# A Minibinder Alongside a Strand of a GIY-YIG Domain

The most distinctive residue of this site is an arginine on a target strand, set between a leucine and a tyrosine. It offers a positive charge in largely hydrophobic surroundings, beside a backbone that another strand can pair with. The target is a GIY-YIG domain-containing protein from the Parcubacteria group; the fold is best known from DNA-cutting enzymes.

Target sequence: MHFVYIIQHTQNKQIYIGCTNDLERRLFEHNIGQTTATHRISGEWVLRYAEMYIDRQNALARENKLKHHGSAKQKLLKRIQKSLL

The binder is a 94-residue minibinder.

Starting design: QNLPELDIEIDEKGKITVRVYGKDKDDQELEIVFTNSDPEKYSQKEAAIEGLEGAMKMLEVYAKTEIKDEKEREKVLKFWNELLKNQIERVKKQ

Structure prediction before any mutation:
């Protein structure tokens, strides 16, 4: 199974959107600064949202849409507003 | 002391929504949302089962990062796992 997820930094409130088949390992990597996208803002990343996909290509397409299409991202963030810090 | 509240919804298409309710440091209500997004690939029964199994994995990750006391974390996960396994068995019997 594949997860399209949203993590948020508890201090500066920045969000990151990603895709993984191992959510626990990926969150750990973000928190120790071993990811390309979040290495400058390590520590204190928490899970706020996840979507599960069986089809890997559907998960990747969703991640790409959320990262590159601001309207899709804003629609999701508004829908999960109570999940955000 | 109080366990985070868990709400599980299953719609007629087998879409699962799981919410974990808690409070942040400012006593403001906080919820974490999990959902499955491929219900059309499976029967409604299969989609619900896969979704509940996915929710168990997500809840494990949430508990490991949000509940720092090991004894409390183990108690919460045991309770949530039993709840979700019971829901899976109910779906299987339908």
């Amino acid at each position: 199974m594949h997860f399209v997820y949203i993590i948020q930094h508890t201090q500066n409130k920045q969000i990151y959107i990603g895709c993984t088949n191992d959510l626990e390992r990926r969150l750990f990597e973000h928190n120790i600064g071993q990811t390309t996208a979040t290495h400058r803002i390590s520590g204190e990343w928490v899970l706020r949202y996840a979507e599960m996909y069986i089809d890997r290509q559907n998960a990747l397409a969703r991640e790409n849409k959320l990262k590159h299409h601001g309207s899709a991202k804003q629609k999701l963030l508004k829908r999960i507003q109570k999940s955000l810090l | 002391q109080n366990l985070p509240e868990l709400d599980i919804e299953i719609d007629e298409k087998g879409k699962i929504t799981v919410r974990v309710y808690g409070k942040d440091k400012d006593d403001q209500e906080l919820e974490i949302v999990f959902t499955n997004s491929d219900p059309e690939k499976y029967s409604q029964k299969e989609a619900a089962i896969e979704g509940l199994e996915g929710a168990m994995k997500m809840l494990e990750v949430y508990a490991k990062t949000e509940i720092k006391d090991e004894k409390e974390r183990e108690k919460v996960l045991k309770f949530w796992n039993e709840l979700l396994k019971n829901q899976i068995e109910r779906v299987k019997k339908q």

The arginine is target Arg48. In the starting model, binder strand residues 30 to 34 run beside target residues 48 to 52, the following loop reaches target Tyr53 to Asp55, and a binder helix covers target Leu23, Glu24, Leu27 and Val46. Both the structures and the shifts in binding described here come out of a computer model; none of it has been measured.

## The pairing strand and the loop after it

The first variant carries L30A and F34L, both on the binder's pairing strand. Leu30 packs against target Arg48 and Leu85, and Phe34 against target Ala50 and Met52. The variant underperforms the starting design in silico, so the starting design remains the incumbent. The model finds no placement it trusts, so the new contacts cannot be read. Both mutations remove hydrophobic bulk, which may be why, though their effects cannot be separated.

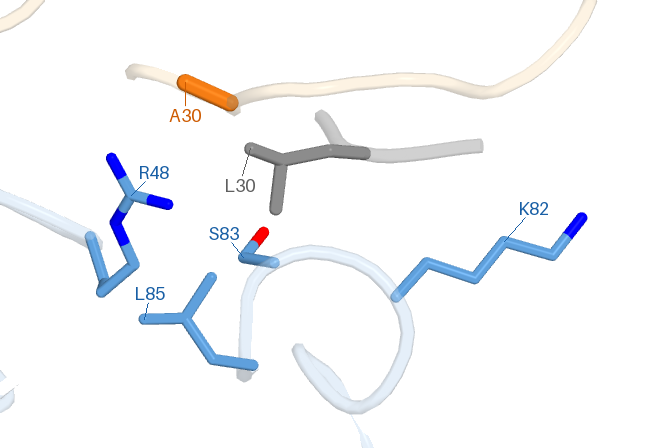
Close-up of L30A laid onto the earlier design's pose, with the old side chain in gray, the new one in orange and target residues Arg48, Lys82, Ser83 and Leu85 in blue. Dashes in these pictures mark polar contacts in a single prediction; a bond that most other predictions lack is treated as absent in the text.

The next variant has a single mutation, N36D, in the loop just after the strand. Asn36 does little more than graze target Met52. The calculation strongly favors the aspartate, and N36D becomes part of the incumbent. The side chain of Asp36 now hydrogen-bonds to the backbone of target Ile54 and Asp55 and to target Asn58, and it packs on target Tyr53. The likely reason is that a charged carboxylate makes stronger hydrogen bonds than a neutral amide. Nearby, Gln28 gains contacts with target Lys82 and Ser83.

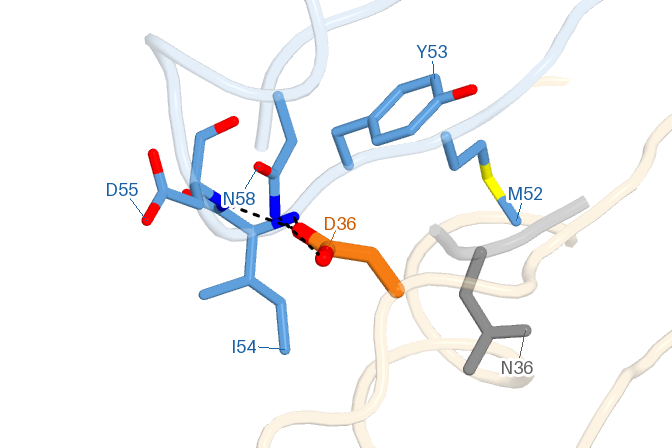
Close-up of N36D with the old binder laid onto the new pose, showing target residues Met52, Tyr53, Ile54, Asp55 and Asn58.

Four mutations follow together: E29Y, E31W, V33K and D36F. Glu29 hydrogen-bonds through its backbone to target Arg48. Glu31 pairs through its backbone with target Arg48 and Ala50, packs on target Tyr49 and forms a salt bridge with target Arg79. Val33 packs on target Tyr49 and pairs with target Ala50 and Met52, while Asp36 makes the loop contacts just described. This variant falls far behind the incumbent, which stays in place. Trp31 still packs on target Tyr49 and Arg79 but has lost the salt bridge, Lys33 keeps only its pairing with target Met52, Tyr29 just brushes the target, and Phe36 makes no lasting contact. Losing two acidic side chains that had polar partners probably hurts, but the blame cannot be divided among the four.

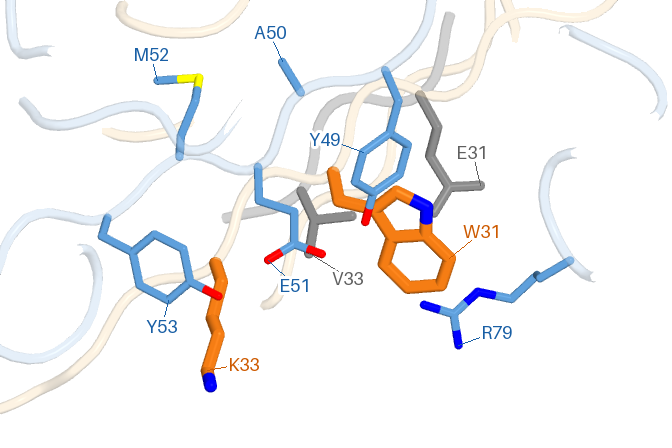
Close-up of E31W and V33K with the old binder laid onto the new pose, showing target residues Tyr49, Ala50, Glu51, Met52, Tyr53 and Arg79.

## The strand's leading end and the helix face

Q28I and M58G come next. Gln28, just before the strand, packs on target Lys82 and hydrogen-bonds to target Ser83. Met58, on the helix, packs on target Phe3, Leu23 and Met52. The pair outperforms the incumbent in silico and replaces it. Ile28 keeps its packing on target Lys82, Gly58 only skims target Leu23 and Leu47, and Val61 adds contact with target Leu27. The direct contacts shrink, so they do not explain the gain. Removing a bulky side chain may let the helix settle better, but neither mutation has been tested alone.

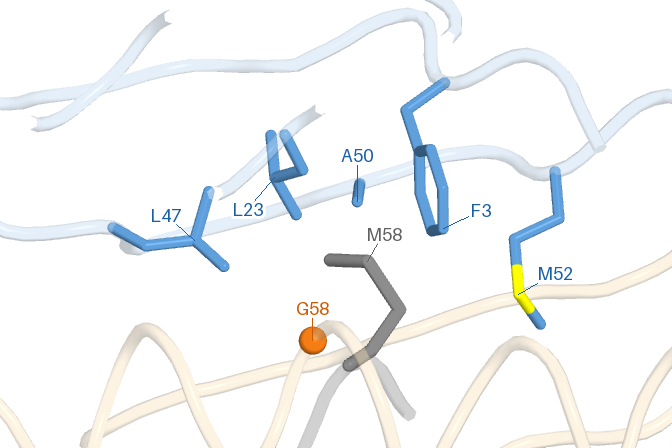
Close-up of M58G with target residues Phe3, Leu23, Leu47, Ala50 and Met52.

The next variant is E50L, near the start of the helix, where Glu50 lightly touches target Met1. The calculation sees no real difference, and the incumbent is kept. Leu50 brushes target Met1 and Ile54, and Thr65 now packs on target Glu44. With so little contact before or after, the side chain at this position probably matters little to the interface.

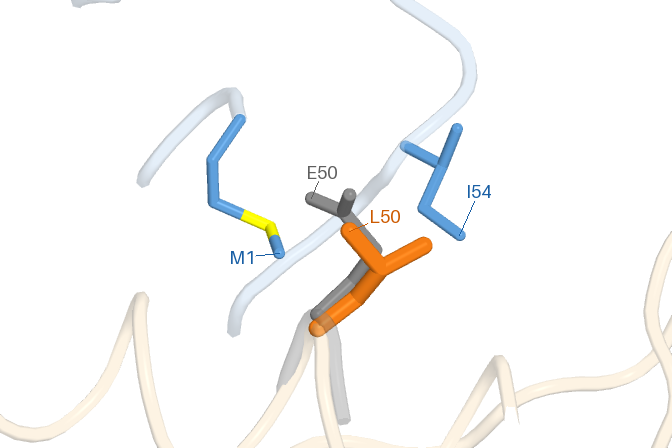
Close-up of E50L with target residues Met1 and Ile54.

T35I and A55F are then made together. Thr35, in the loop, and Ala55, on the helix, each have only marginal contact with target Met52. In silico the variant draws level with the incumbent, which is not replaced. Ile35 packs on target Glu51 and Tyr53 and pairs through its backbone with target Met52, while Phe55 packs on target Met52. The added contact brings no predicted gain. One possible offset is binder Glu60, which now sits near target Glu24, a like charge.

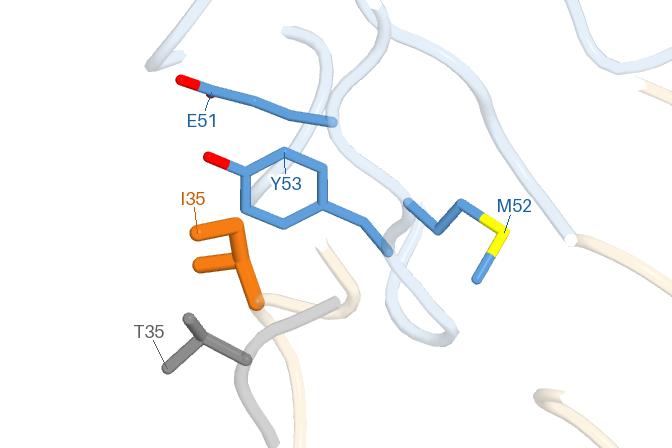
Close-up of T35I with target residues Glu51, Met52 and Tyr53.

E66M tests the far end of the helix face, where Glu66 packs on target Val46. The result is a tie, and the incumbent stands. Met66 packs on the same valine. Both side chains are long enough to cover it, which may be why the exchange is neutral.

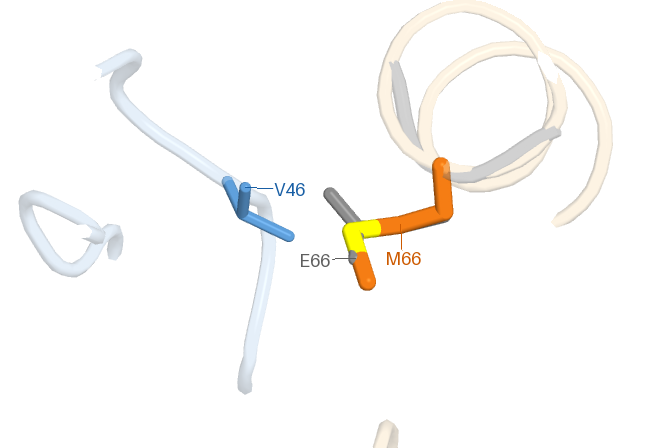
Close-up of E66M with target residue Val46.

## The strand's central side chains

L30F, E50A, K57R and K64R make up the next variant. Leu30 packs on target Leu47 and Arg48, Glu50 grazes target Met1, Lys57 grazes target Phe3, and Lys64 forms a salt bridge with target Glu24. The calculation strongly disfavors the combination, and the incumbent holds. Yet Phe30 gains target Tyr49, Arg64 keeps the salt bridge, and Glu66 forms one with target Arg48; only Arg57 loses its slight touch. The contacts do not account for so large a drop. The larger ring at position 30 may fit poorly, but that is a guess.

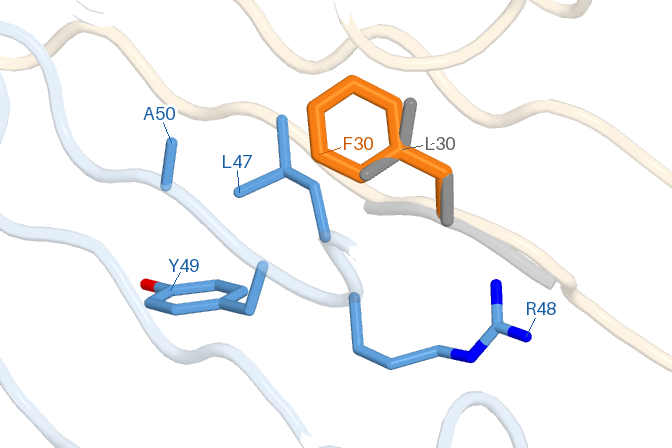
Close-up of L30F with target residues Leu47, Arg48, Tyr49 and Ala50.

L30F returns in the next variant, now with E31D, V61L and E66Q. Leu30, Glu31 and Glu66 have the contacts already given, and Val61 packs on target Leu23, Glu24, Leu27 and Leu47. Again the variant underperforms by a wide margin, leaving the incumbent unchanged. Phe30 reaches target Tyr49 and Ala50. Asp31 keeps the salt bridge with target Arg79 but loses its pairing with target Arg48, Leu61 loses target Leu27, and Gln66 only skims target Val46 and Leu47. The weakened strand pairing may contribute, though with four mutations no single cause stands out.

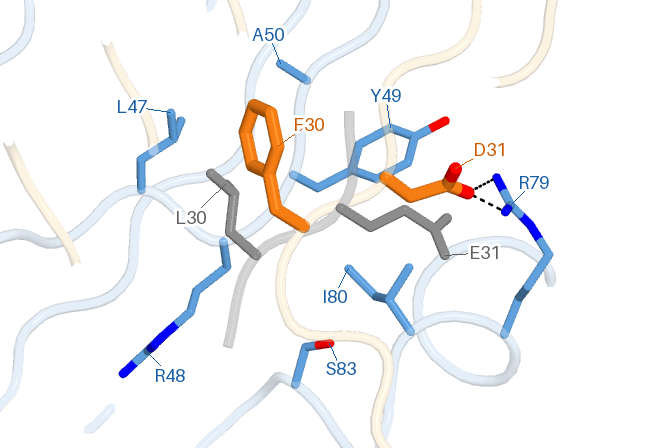
Close-up of E31D and L30F with target residues Leu47, Arg48, Tyr49, Ala50, Arg79, Ile80 and Ser83.

E31K isolates position 31, where Glu31 combines backbone pairing, packing on target Tyr49 and the salt bridge with target Arg79. The lysine is disfavored by the calculation, and the incumbent remains. The pairing and the packing survive, but the salt bridge is gone. The simplest inference is charge: a positive side chain cannot form that bridge with an arginine.

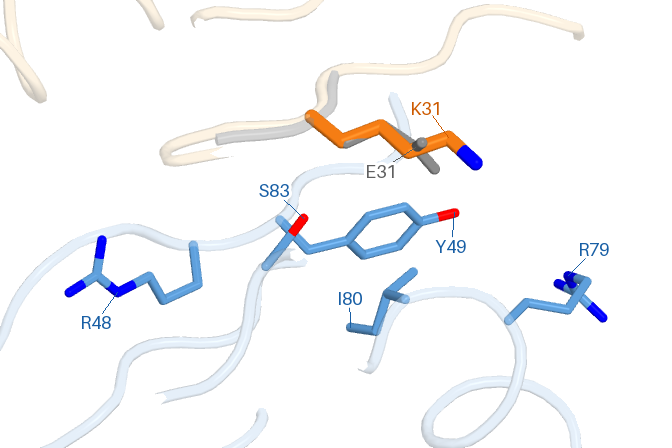
Close-up of E31K with target residues Arg48, Tyr49, Arg79, Ile80 and Ser83.

## The helix's near end and the strand beside it

G51M puts a long side chain on the helix where Gly51 lightly touches target Met1 and Met52. It underperforms in silico, and the incumbent is retained. Met51 touches the same two residues just as lightly, while Glu50 now packs on target Met1 and Thr65 on target Glu44. Nothing in these contacts explains the loss; the added bulk may simply be hard to accommodate.

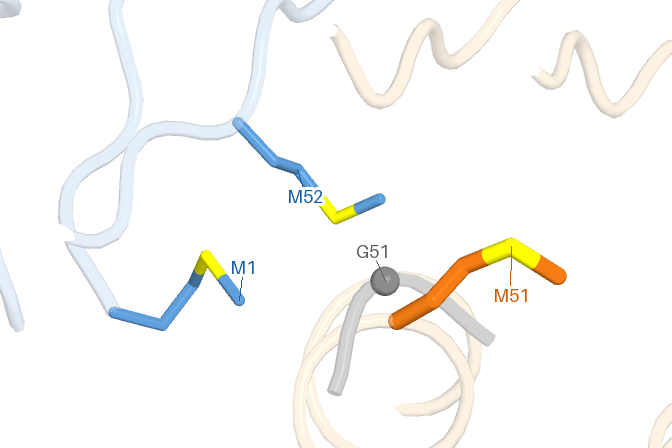
Close-up of G51M with target residues Met1 and Met52.

The next variant combines E31D, I32F, E50S and E66D. Glu31 plays its usual part, Ile32 packs on target Met52, Glu50 skims target Met1, and Glu66 packs on target Val46. The calculation disfavors the set, so nothing is carried forward. Asp31 keeps target Tyr49 and Arg79 but loses all its backbone pairing, and neighboring Val33 loses both target Tyr49 and its pairing with target Ala50. Phe32 moves to target Phe3 and Ala50, Ser50 still makes only slight contact, and Asp66 gains a salt bridge with target Arg48. The disrupted strand pairing is the likeliest reason, whichever mutation causes it.

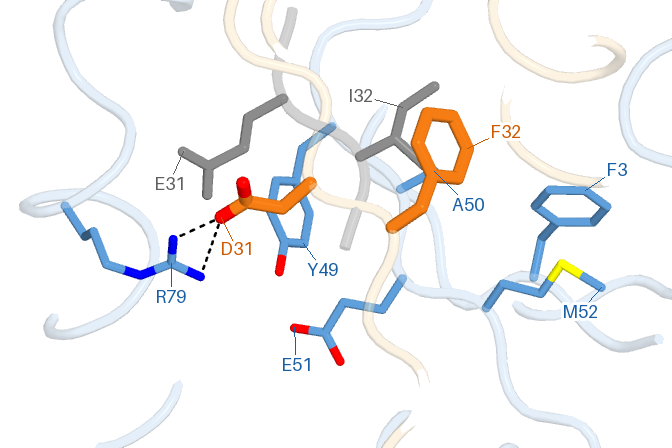
Close-up of E31D and I32F with the old binder laid onto the new pose, showing target residues Phe3, Tyr49, Ala50, Glu51, Met52 and Arg79.

E29D, V33T, A47K and G54A are introduced together. Glu29 offers its backbone to target Arg48, Val33 packs on target Tyr49 and pairs with target Ala50 and Met52, Ala47 grazes target Ile54, and Gly54 grazes target Met1, Phe3 and Met52. The variant does far worse than the incumbent in silico and is dropped. Asp29 and Thr33 keep their backbone bonds, but Thr33 no longer packs on target Tyr49. Lys47 has no lasting contact, while Ala54 packs on target Met1 and Met52. Threonine is more polar than valine, which may explain the lost packing, but not necessarily the whole decline.

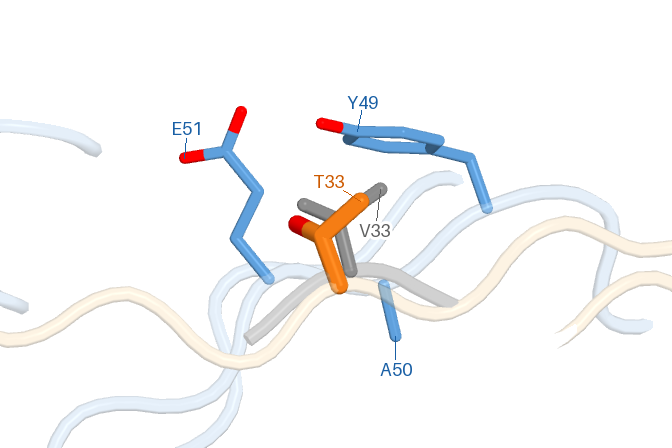
Close-up of V33T with target residues Tyr49, Ala50 and Glu51.

A47G changes position 47 alone, where Ala47 just reaches target Ile54. The outcome is a draw, and the incumbent stays. Gly47 has no lasting contact, and Thr65 picks up target Glu44. There was little contact to lose, which fits the neutral result.

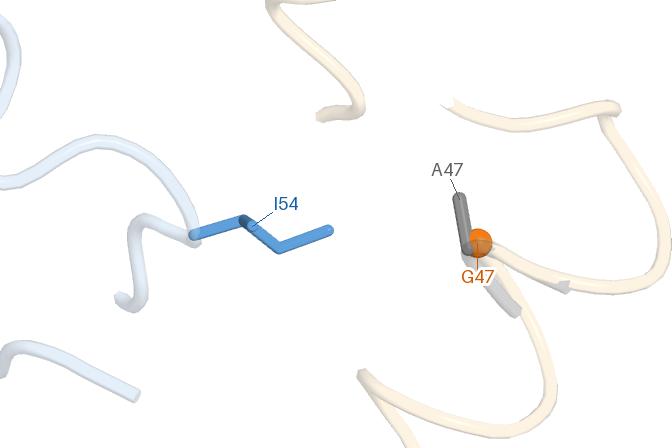
Close-up of A47G with target residue Ile54.

F34Y, A55F, G58Y and E66D form the next variant. Phe34 packs on target Met1, Met52 and Ile54; Ala55 and Gly58 make only light contact; Glu66 packs on target Val46. The calculation rejects this one heavily, and the incumbent carries on. Tyr34 loses target Met1 and Asp66 loses the target altogether. Phe55 packs on target Met52, and Tyr58 on target Phe3, Leu23 and Met52, yet Val61 gives up target Leu23 and Leu27 and Glu31 its pairing with target Arg48. Bulk added on the helix may be pushing other contacts apart, but the four mutations cannot be untangled.

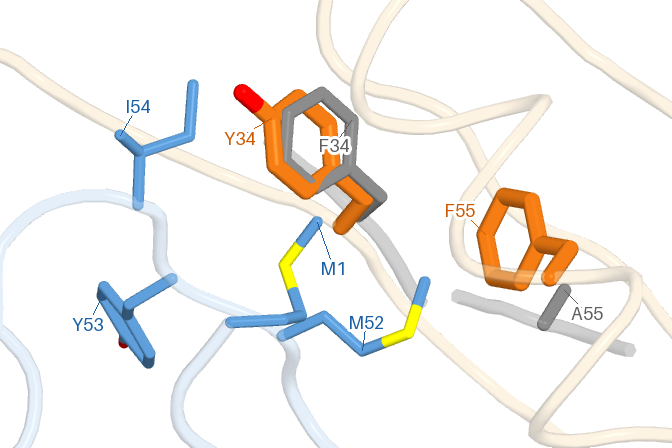
Close-up of F34Y and A55F with target residues Met1, Met52, Tyr53 and Ile54.

## The salt-bridge position and the loop

E31I returns to position 31 by itself, replacing the glutamate that pairs with target Arg48 and Ala50, packs on target Tyr49 and bridges to target Arg79. It falls well short of the incumbent, which is kept. Ile31 retains the pairing and packs on target Tyr49, Ile80 and Ser83, so hydrophobic contact grows while the salt bridge disappears. As with lysine, the missing negative charge is the probable reason.

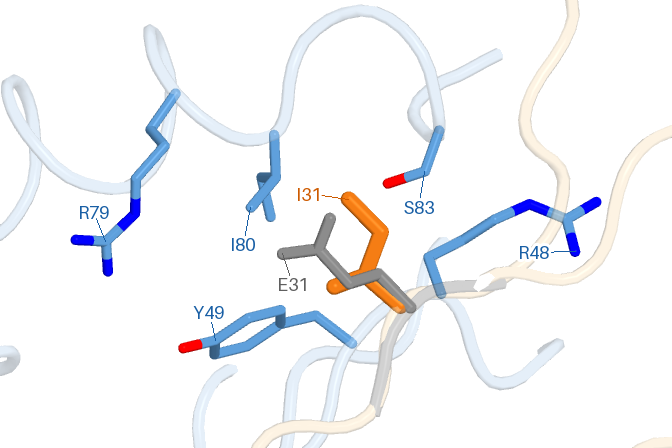
Close-up of E31I with target residues Arg48, Tyr49, Arg79, Ile80 and Ser83.

T35I, D38Y, E50L and F79E come together next. Thr35 and Glu50 make only slight contact, with target Met52 and Met1 respectively, while Asp38 in the loop and Phe79 on a second helix have no lasting contact. This variant is favored by the calculation and becomes the incumbent. Ile35 packs on target Glu51 and Tyr53 and pairs with target Met52, Tyr38 packs on target Ile54 and Asp55, and Asp36 adds backbone pairing with target Met52 and Ile54. Leu50 still only brushes the target, and Glu79 stays clear of it. The aromatic contact from Tyr38 may help, but D38Y has not been tested alone, so the credit stays shared.

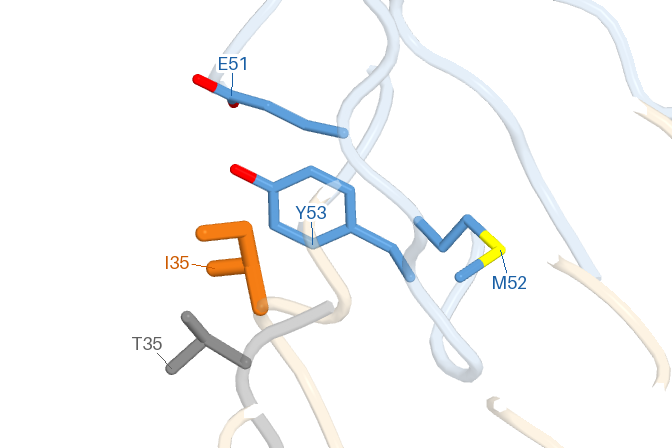
Close-up of T35I with target residues Glu51, Met52 and Tyr53.

V33L, F34W, S37E and Y38F are made on that design. Val33 and Phe34 have their familiar contacts, Ser37 grazes target Ile54, and Tyr38 packs on target Ile54 and Asp55. The variant is disfavored in silico, and the incumbent is unchanged. Leu33 and Trp34 reproduce the contacts of the residues they replace, but Glu37 and Phe38 have no lasting contact and Asp36 loses its pairing with target Ile54. The loss of loop contacts fits the decline, though it does not show which mutation is responsible.

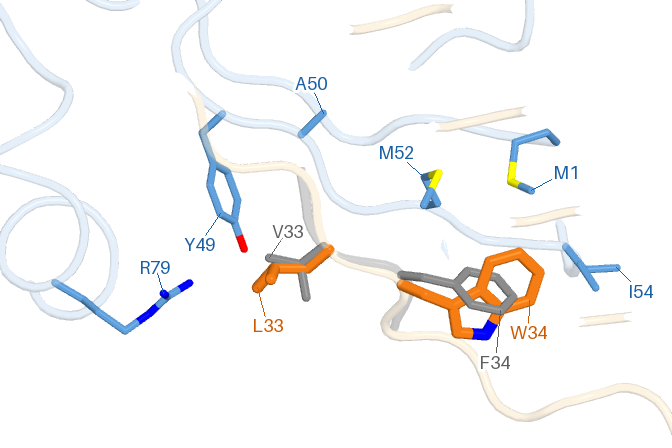
Close-up of V33L and F34W with target residues Met1, Tyr49, Ala50, Met52, Ile54 and Arg79.

## The complex as a whole

The best design overall is the incumbent that carries Q28I, T35I, N36D, D38Y, E50L, M58G and F79E. It far outperforms the starting design in silico, and the model is confident of its interface.

Final design: QNLPELDIEIDEKGKITVRVYGKDKDDIELEIVFIDSYPEKYSQKEAAILGLEGAMKGLEVYAKTEIKDEKEREKVLKEWNELLKNQIERVKKQ

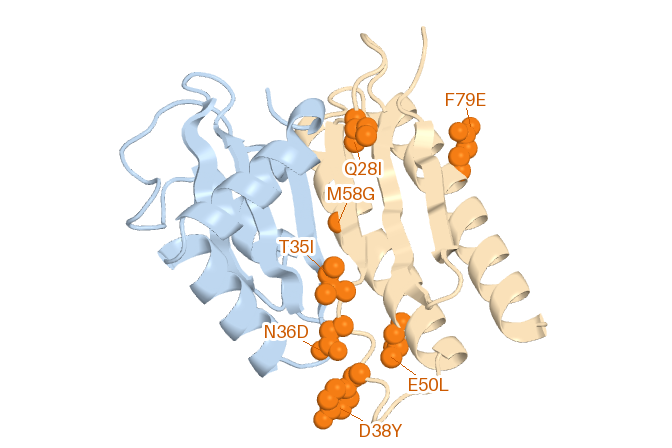
The whole final complex, with the target in pale blue, the binder in pale orange and the side chains that differ from the start shown as orange spheres.

## What this target wants from a binder

The predictions favor a binder strand that pairs with target residues 48 to 52 and carries a glutamate at position 31, facing target Arg79. Lysine and isoleucine each fail there alone, even with the pairing intact. Aspartate keeps the salt bridge but appears only in mixed variants that lose pairing and score worse.

Around that glutamate, the strand appears to want hydrophobic side chains of the right size: leucine at 30, valine at 33 and phenylalanine at 34. Every replacement tried at these positions belongs to a losing combination, so this advice is provisional.

In the loop, aspartate at 36 has the clearest support, because N36D was tested alone. Isoleucine at 35 and tyrosine at 38 belong to a favored combination, but their separate value is unknown.

On the helix, valine at 61 covers a hydrophobic patch, and a positive side chain at 64 can meet target Glu24. Glycine at 58 is part of a favored pair, and methionine at 51 is best avoided. Positions 47, 50 and 66 look more forgiving, since A47G, E50L and E66M each change little. Above all, added contact is not a reliable guide: several variants touch more of the target and are still predicted to bind no better, or worse.